# Shaping a minibinder against mannose-6-phosphate isomerase

The target was mannose-6-phosphate isomerase from Actinomycetes.

Target sequence: MQTCEIPDNRKEDAVPNDGFHPDLRPNNRSTRKRVRHVRSSELDDDTSQSEGMHRFAAISGRTVGSEKLWMGETHVAPAVASANHHHGESETAIFVRSGHPDFVFHDGTGEVRVSTNPGDYVFIPPYLPHREENPSPDEPAVVVVARSTQEAIVVNLPELYSL

Starting binder: GYLELAERYEARMKKLKRQIKETARKLRRTKSGEGRARYRKELKELKNKLITSTAFYKYTMYLYKNQ

Every structure and binding effect described here was computed, not measured.

## The second helix and the target's tail

The first mutant put arginine in place of Asn48 and glutamine in place of Lys49 on the binder's second helix, producing looser predicted binding than the starting design. Neither version could be placed reliably on the target, so contacts could not explain the difference. The starting design remained the baseline, the best design so far.

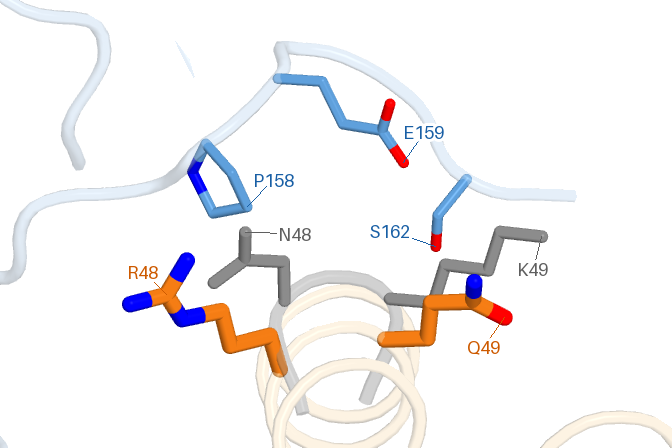
Arginine in place of Asn48 and glutamine in place of Lys49, with old side chains gray, new ones orange, and target Pro158, Glu159 and Ser162 blue. Each close-up shows one of several predicted models, with close polar atoms joined by dashes; the discussion ignores those that don't recur across predictions.

With asparagine in place of Phe56 on the same helix, predicted binding was greatly enhanced. The binder now settled against the target's C-terminal tail, where Asn56 hydrogen-bonded to the backbone of target Leu160 and Ser162 and rested against Tyr161. An amide can both donate and accept hydrogen bonds, which probably suited this exposed backbone better than a nonpolar ring. This mutant became the baseline.

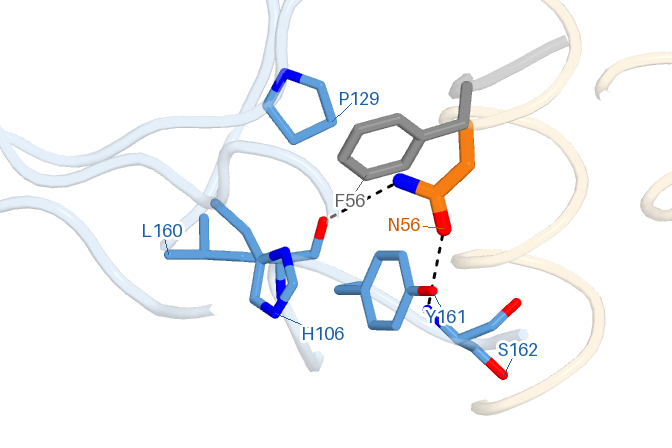
Asparagine in place of Phe56, with target Leu160, Tyr161 and Ser162.

## The tail and the loop around target Tyr127

Methionine in place of Thr52, together with glutamine in place of Tyr59, amounted to a steep downgrade in modelled binding. On the second helix, Thr52 had nestled against target Glu159, Tyr161 and Ser162, while Tyr59 lay against Pro125, Tyr127 and Leu128 of a target loop. The mutant had no dependable position, perhaps through crowding at the tail, loss of the ring at the loop, or both.

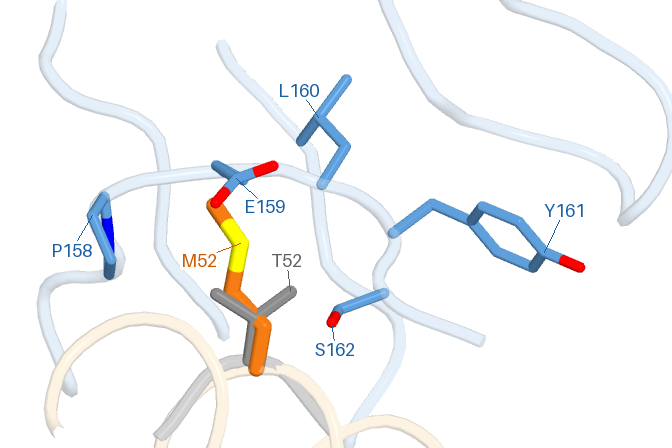
Methionine in place of Thr52, laid onto the earlier design's pose, with target Glu159, Tyr161 and Ser162.

For this binder, phenylalanine in place of Tyr62 badly hindered predicted binding. Near the end of the second helix, the tyrosine had touched target Pro126 and Tyr127, whereas phenylalanine kept only Pro126. The binder shifted, and its Ser53 lost a hydrogen bond to target Ser162. The two rings differ by just a hydroxyl, which apparently helped seat the helix.

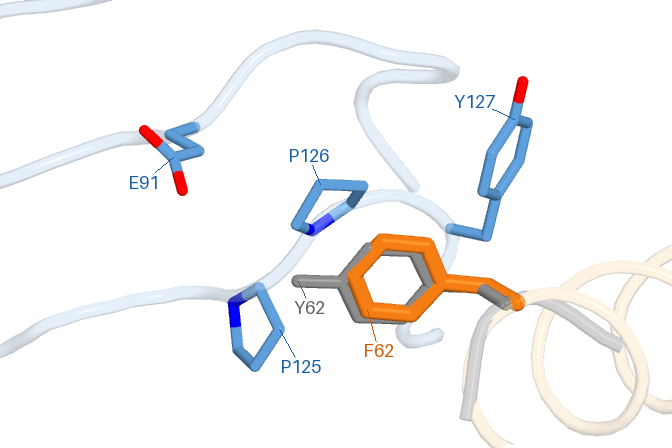
Phenylalanine in place of Tyr62, with target Pro125, Pro126 and Tyr127.

Against the baseline, leucine in place of Arg12 and isoleucine in place of Asn56 were predicted to leave a far poorer binder. From the first helix, Arg12 had hydrogen-bonded to the side chain and backbone of target Ser162 and touched Leu163. Neither nonpolar replacement could supply side-chain hydrogen bonds to the tail, which may be why no clear binding arrangement emerged.

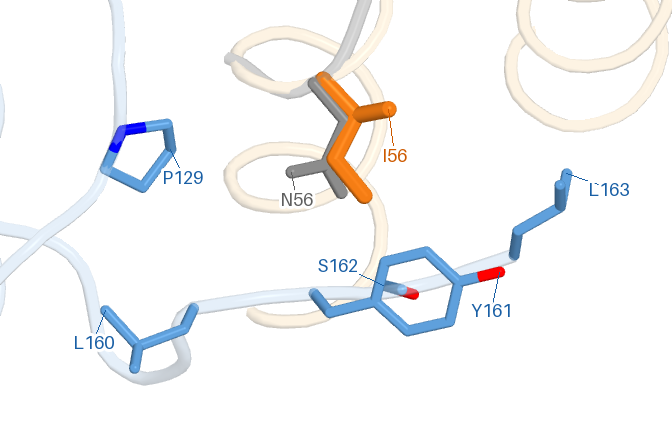
Isoleucine in place of Asn56, overlaid on the earlier design's pose, with target Leu160, Tyr161 and Ser162.

Methionine in place of Tyr59, on its own, was predicted to reduce affinity sharply. The binder could no longer be placed with confidence. Methionine is hydrophobic but flexible, so the result suggested that target Pro125, Tyr127 and Leu128 were better served by a broad, rigid ring.

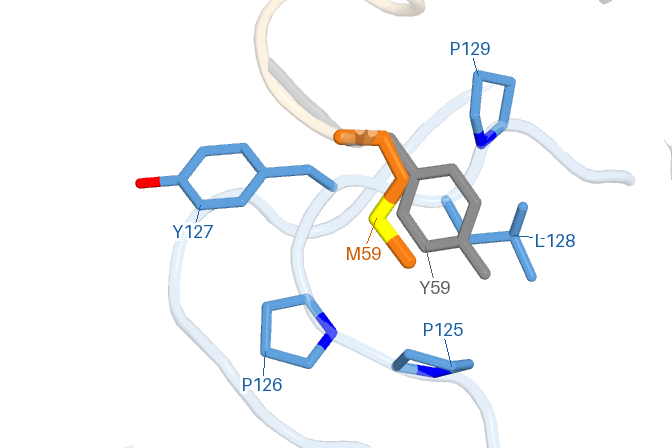
Methionine in place of Tyr59, laid onto the earlier design's pose, with target Pro125, Tyr127 and Leu128.

Pairing lysine in place of Arg8 with methionine in place of Tyr59 produced much looser predicted binding than the baseline. Arg8, on the first helix, had leaned on target Leu163, but this mutant found no settled position. Since the methionine alone had already caused a large loss, little could be learned about the lysine.

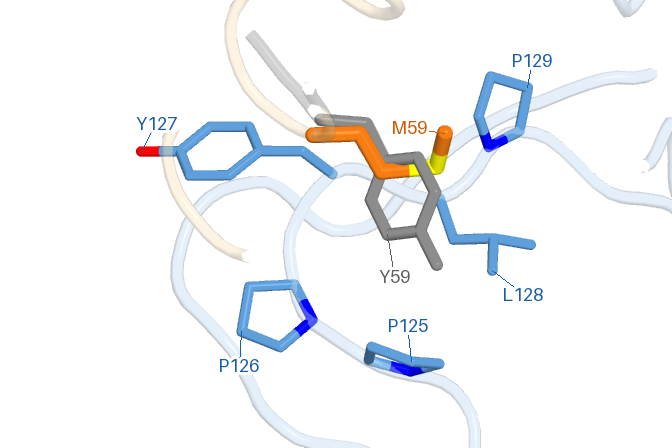
Methionine in place of Tyr59, with the target stretch from Pro125 to Pro129.

## Both helices around target Ser162

With histidine in place of Tyr9 and glutamine in place of Lys58, computed binding was enhanced. On the first helix, Tyr9 had touched only target Leu163, while His9 reached Tyr161 as well. On the second, Lys58 had rested on target Tyr127, whereas Gln58 just grazed that residue and His86. Binder Tyr59 traded target Pro125 for Pro129, and binder Ser53 lost its hydrogen bond to the Ser162 side chain. The smaller ring may have fitted the tail better, though neither change was tested alone. Both joined the baseline.

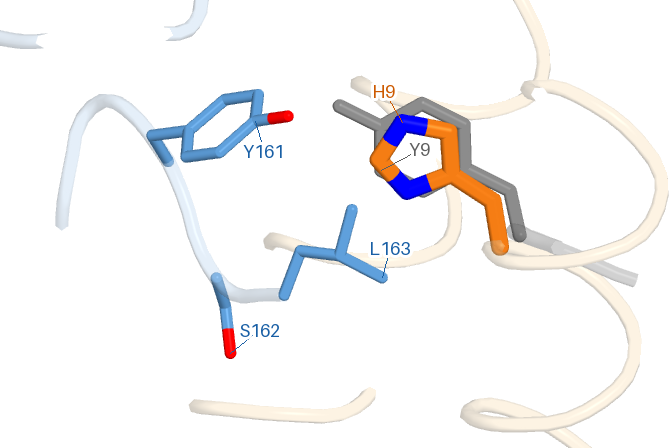
Histidine in place of Tyr9, with target Tyr161, Ser162 and Leu163.

Serine in place of Arg12 and threonine in place of Asn56 were a major downgrade to predicted binding. Ser12 only brushed target Leu163, and Thr56 kept contact with Tyr161, but both positions lost their hydrogen bonds to the tail. Binder Ser53 also let go of the Ser162 backbone. Although polar, the replacements were probably too short to reach the same partners.

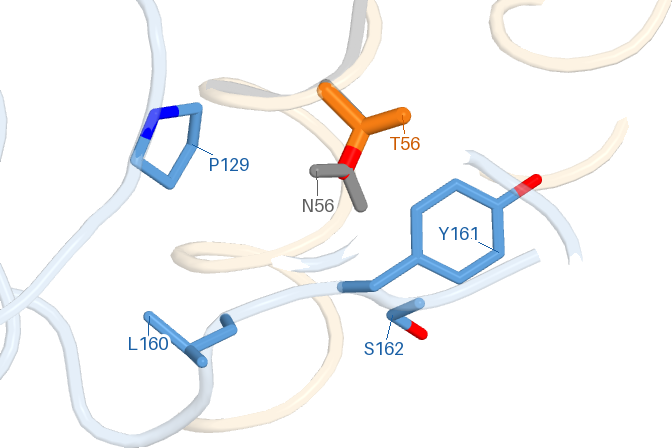
Threonine in place of Asn56, with target Leu160, Tyr161 and Ser162.

Lysine in place of Ser53, combined with histidine in place of Asn56, severely hindered modelled binding. Lys53 preserved the hydrogen bond to the backbone of target Ser162. His56 sat against Tyr161 and Ser162 without asparagine's backbone bonds, and binder Arg8 and His9 lost their contacts with the tail. The added bulk may have eased the tail away from the first helix.

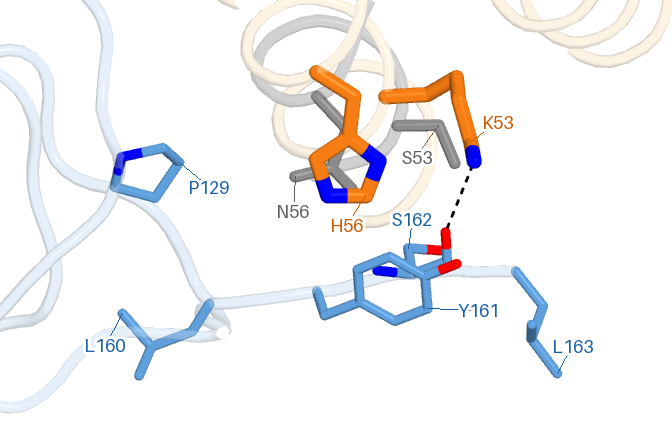
Histidine in place of Asn56 and lysine in place of Ser53, with target Leu160 to Leu163.

Isoleucine in place of Thr52 and serine in place of Asn56 were predicted to make a much poorer binder than the baseline. Thr52's fit against the tail and Asn56's hydrogen bonds gave way to a complex too uncertain to read. Serine's short reach was a plausible cause, but the larger isoleucine could also have contributed.

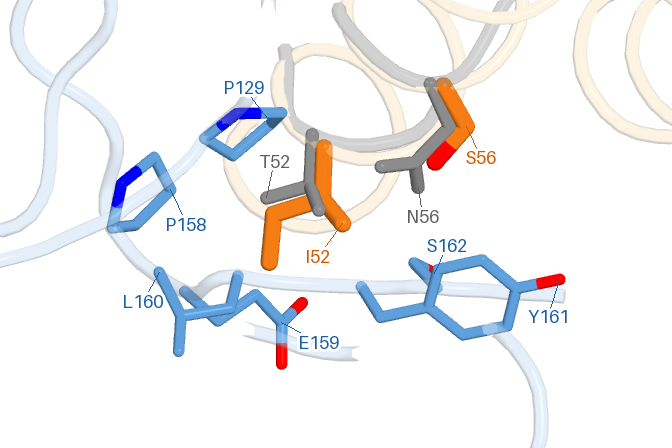
Isoleucine in place of Thr52 and serine in place of Asn56, overlaid on the earlier design's pose, with target Pro158 to Ser162.

Histidine in place of Arg12 and threonine in place of Ser53 were predicted to enhance affinity. His12 gave up arginine's bond to the backbone of target Ser162, but kept the bond to its side chain and the contact with Leu163. Thr53 retained serine's backbone bond and also pressed against Ser162, plausibly through its extra methyl group. Binder His9 gained its own bond to the Ser162 backbone. Together the changes seemed to enclose this target residue more snugly, and both entered the baseline.

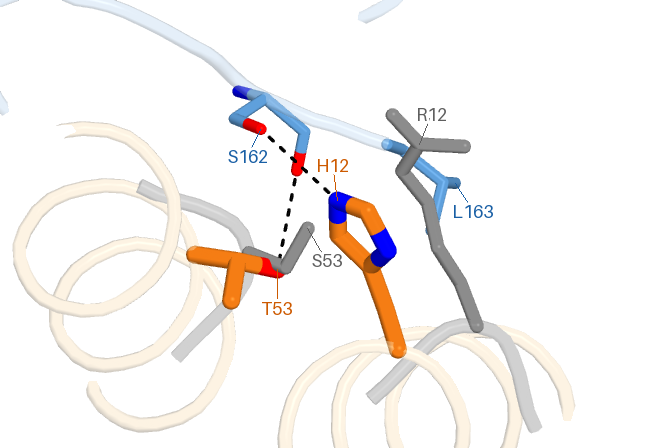
Histidine in place of Arg12 and threonine in place of Ser53, with target Ser162 and Leu163.

Isoleucine in place of Thr52 and aspartate in place of Asn56 produced far looser computed binding. Several contacts were actually gained: Ile52 spread along target Leu157 to Ser162, binder Lys49 formed a salt bridge with Glu159, and binder Ile51 reached Leu157. Asp56 touched Tyr161 and bonded to the backbone and side chain of Ser162, but lost the Leu160 bond, presumably because a carboxylate cannot donate a hydrogen. Binder His9 and His12 lost their bonds to Ser162, and His9 parted from Tyr161. Those losses apparently outweighed the gains.

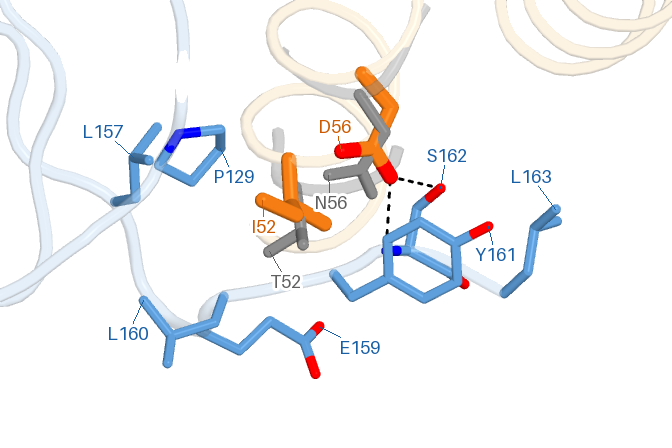
Isoleucine in place of Thr52 and aspartate in place of Asn56, with target Leu157 and Glu159 to Leu163.

## The rim of the interface and beyond

With methionine in place of Arg8, predicted binding was reduced. Arg8 had lain against target Leu163, while Met8 merely skimmed Tyr161. Binder Thr53 gained a hydrogen bond to Ser162, but His9 and His12 lost theirs, and His9 also left Leu163. Arginine may have helped align its neighbors with the tail.

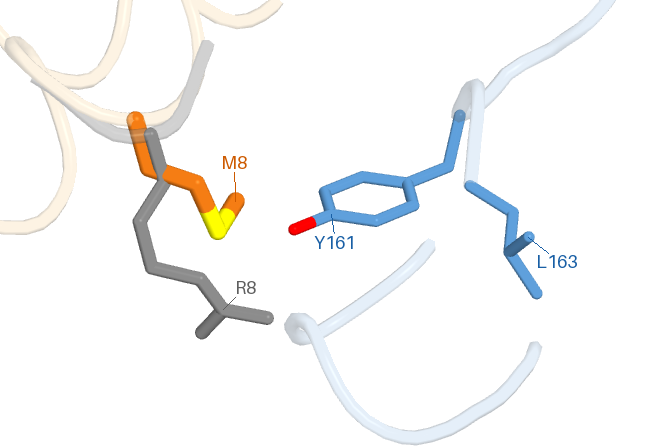
Methionine in place of Arg8, with target Tyr161 and Leu163.

Tyrosine in place of Arg8 and phenylalanine in place of Ile51 came out as a large predicted downgrade. Ile51, on the second helix, had fitted against target Pro7 and Pro158, and Arg8 against Leu163. The mutant had no reliable placement, possibly because one or both rings were too bulky for these sites.

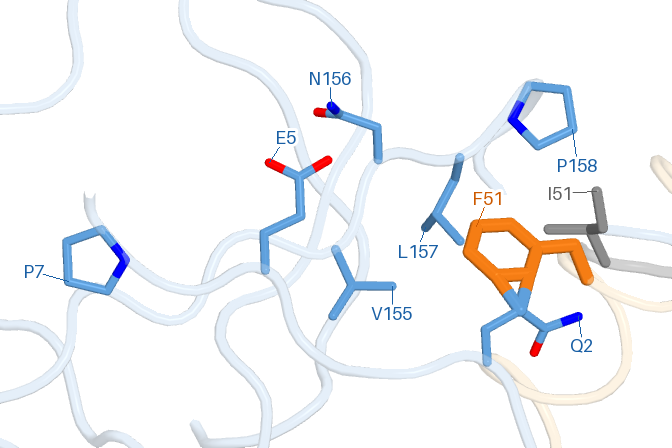
Phenylalanine in place of Ile51, with target Pro7, Leu157 and Pro158.

Lysine in place of both Ala11 and Arg29 was roughly neutral for modelled binding. Neither first-helix position had lasting contact with the target before or after, which likely explained the indifference. The changes were not carried forward.

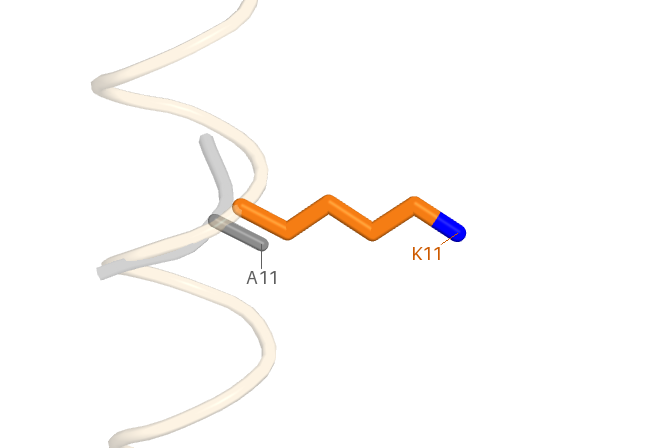
Lysine in place of Ala11, with no target residue near enough to draw.

Methionine in place of Ala55 and phenylalanine in place of Tyr62 were predicted to leave a far poorer binder. On the second helix, Ala55 had tucked against target Leu157, and Tyr62 against Pro126 and Tyr127, but the mutant adopted no trustworthy position. Methionine may have crowded Leu157, though phenylalanine had been very costly even by itself.

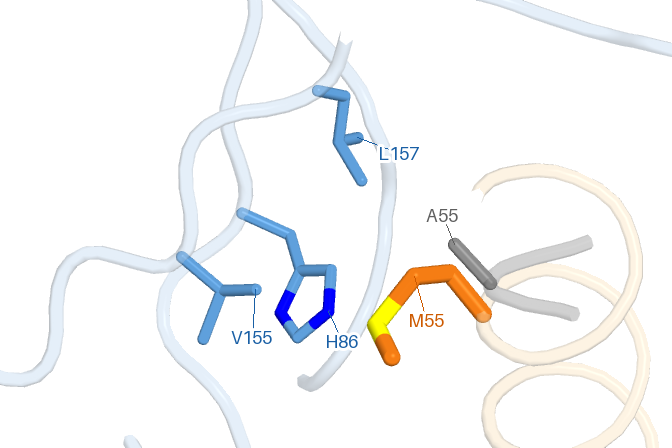
Methionine in place of Ala55, with target His86, Val155 and Leu157.

## The whole interface

The best design carried histidine in place of Tyr9 and Arg12, threonine in place of Ser53, asparagine in place of Phe56 and glutamine in place of Lys58. It was predicted to bind far better than the starting design, with a confidently modelled interface.

Final binder: GYLELAERHEAHMKKLKRQIKETARKLRRTKSGEGRARYRKELKELKNKLITTTANYQYTMYLYKNQ

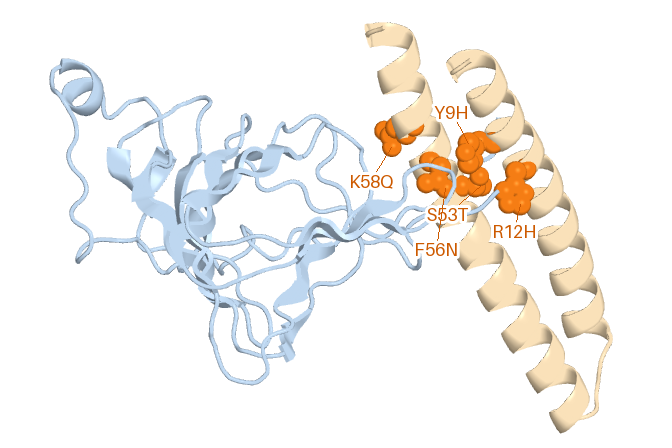
The final complex, with the target pale blue, the binder pale orange and side chains that differ from the start as orange spheres.

Above all, the predictions favored polar side chains with the reach and geometry to hydrogen-bond to the target's tail. Asparagine at binder position 56 was the only change shown to help by itself, and every mutant that replaced it fared much worse, although each also carried another change. His9, His12 and Thr53 completed the network around target Ser162, supported by Arg8 against Leu163.

At the target loop around Tyr127, the predictions favored tyrosine at binder positions 59 and 62, with Gln58 alongside. Methionine at 59 and phenylalanine at 62 each carried a heavy cost. Binder Asn48, Ile51, Thr52 and Ala55 lined the tail from target Leu157 onward, and no mutant that enlarged them improved, though none of those changes was isolated. Overall, the predictions argued against adding bulk there, giving up either tyrosine, or trading the hydrogen bonds at the tail for a wider contact surface.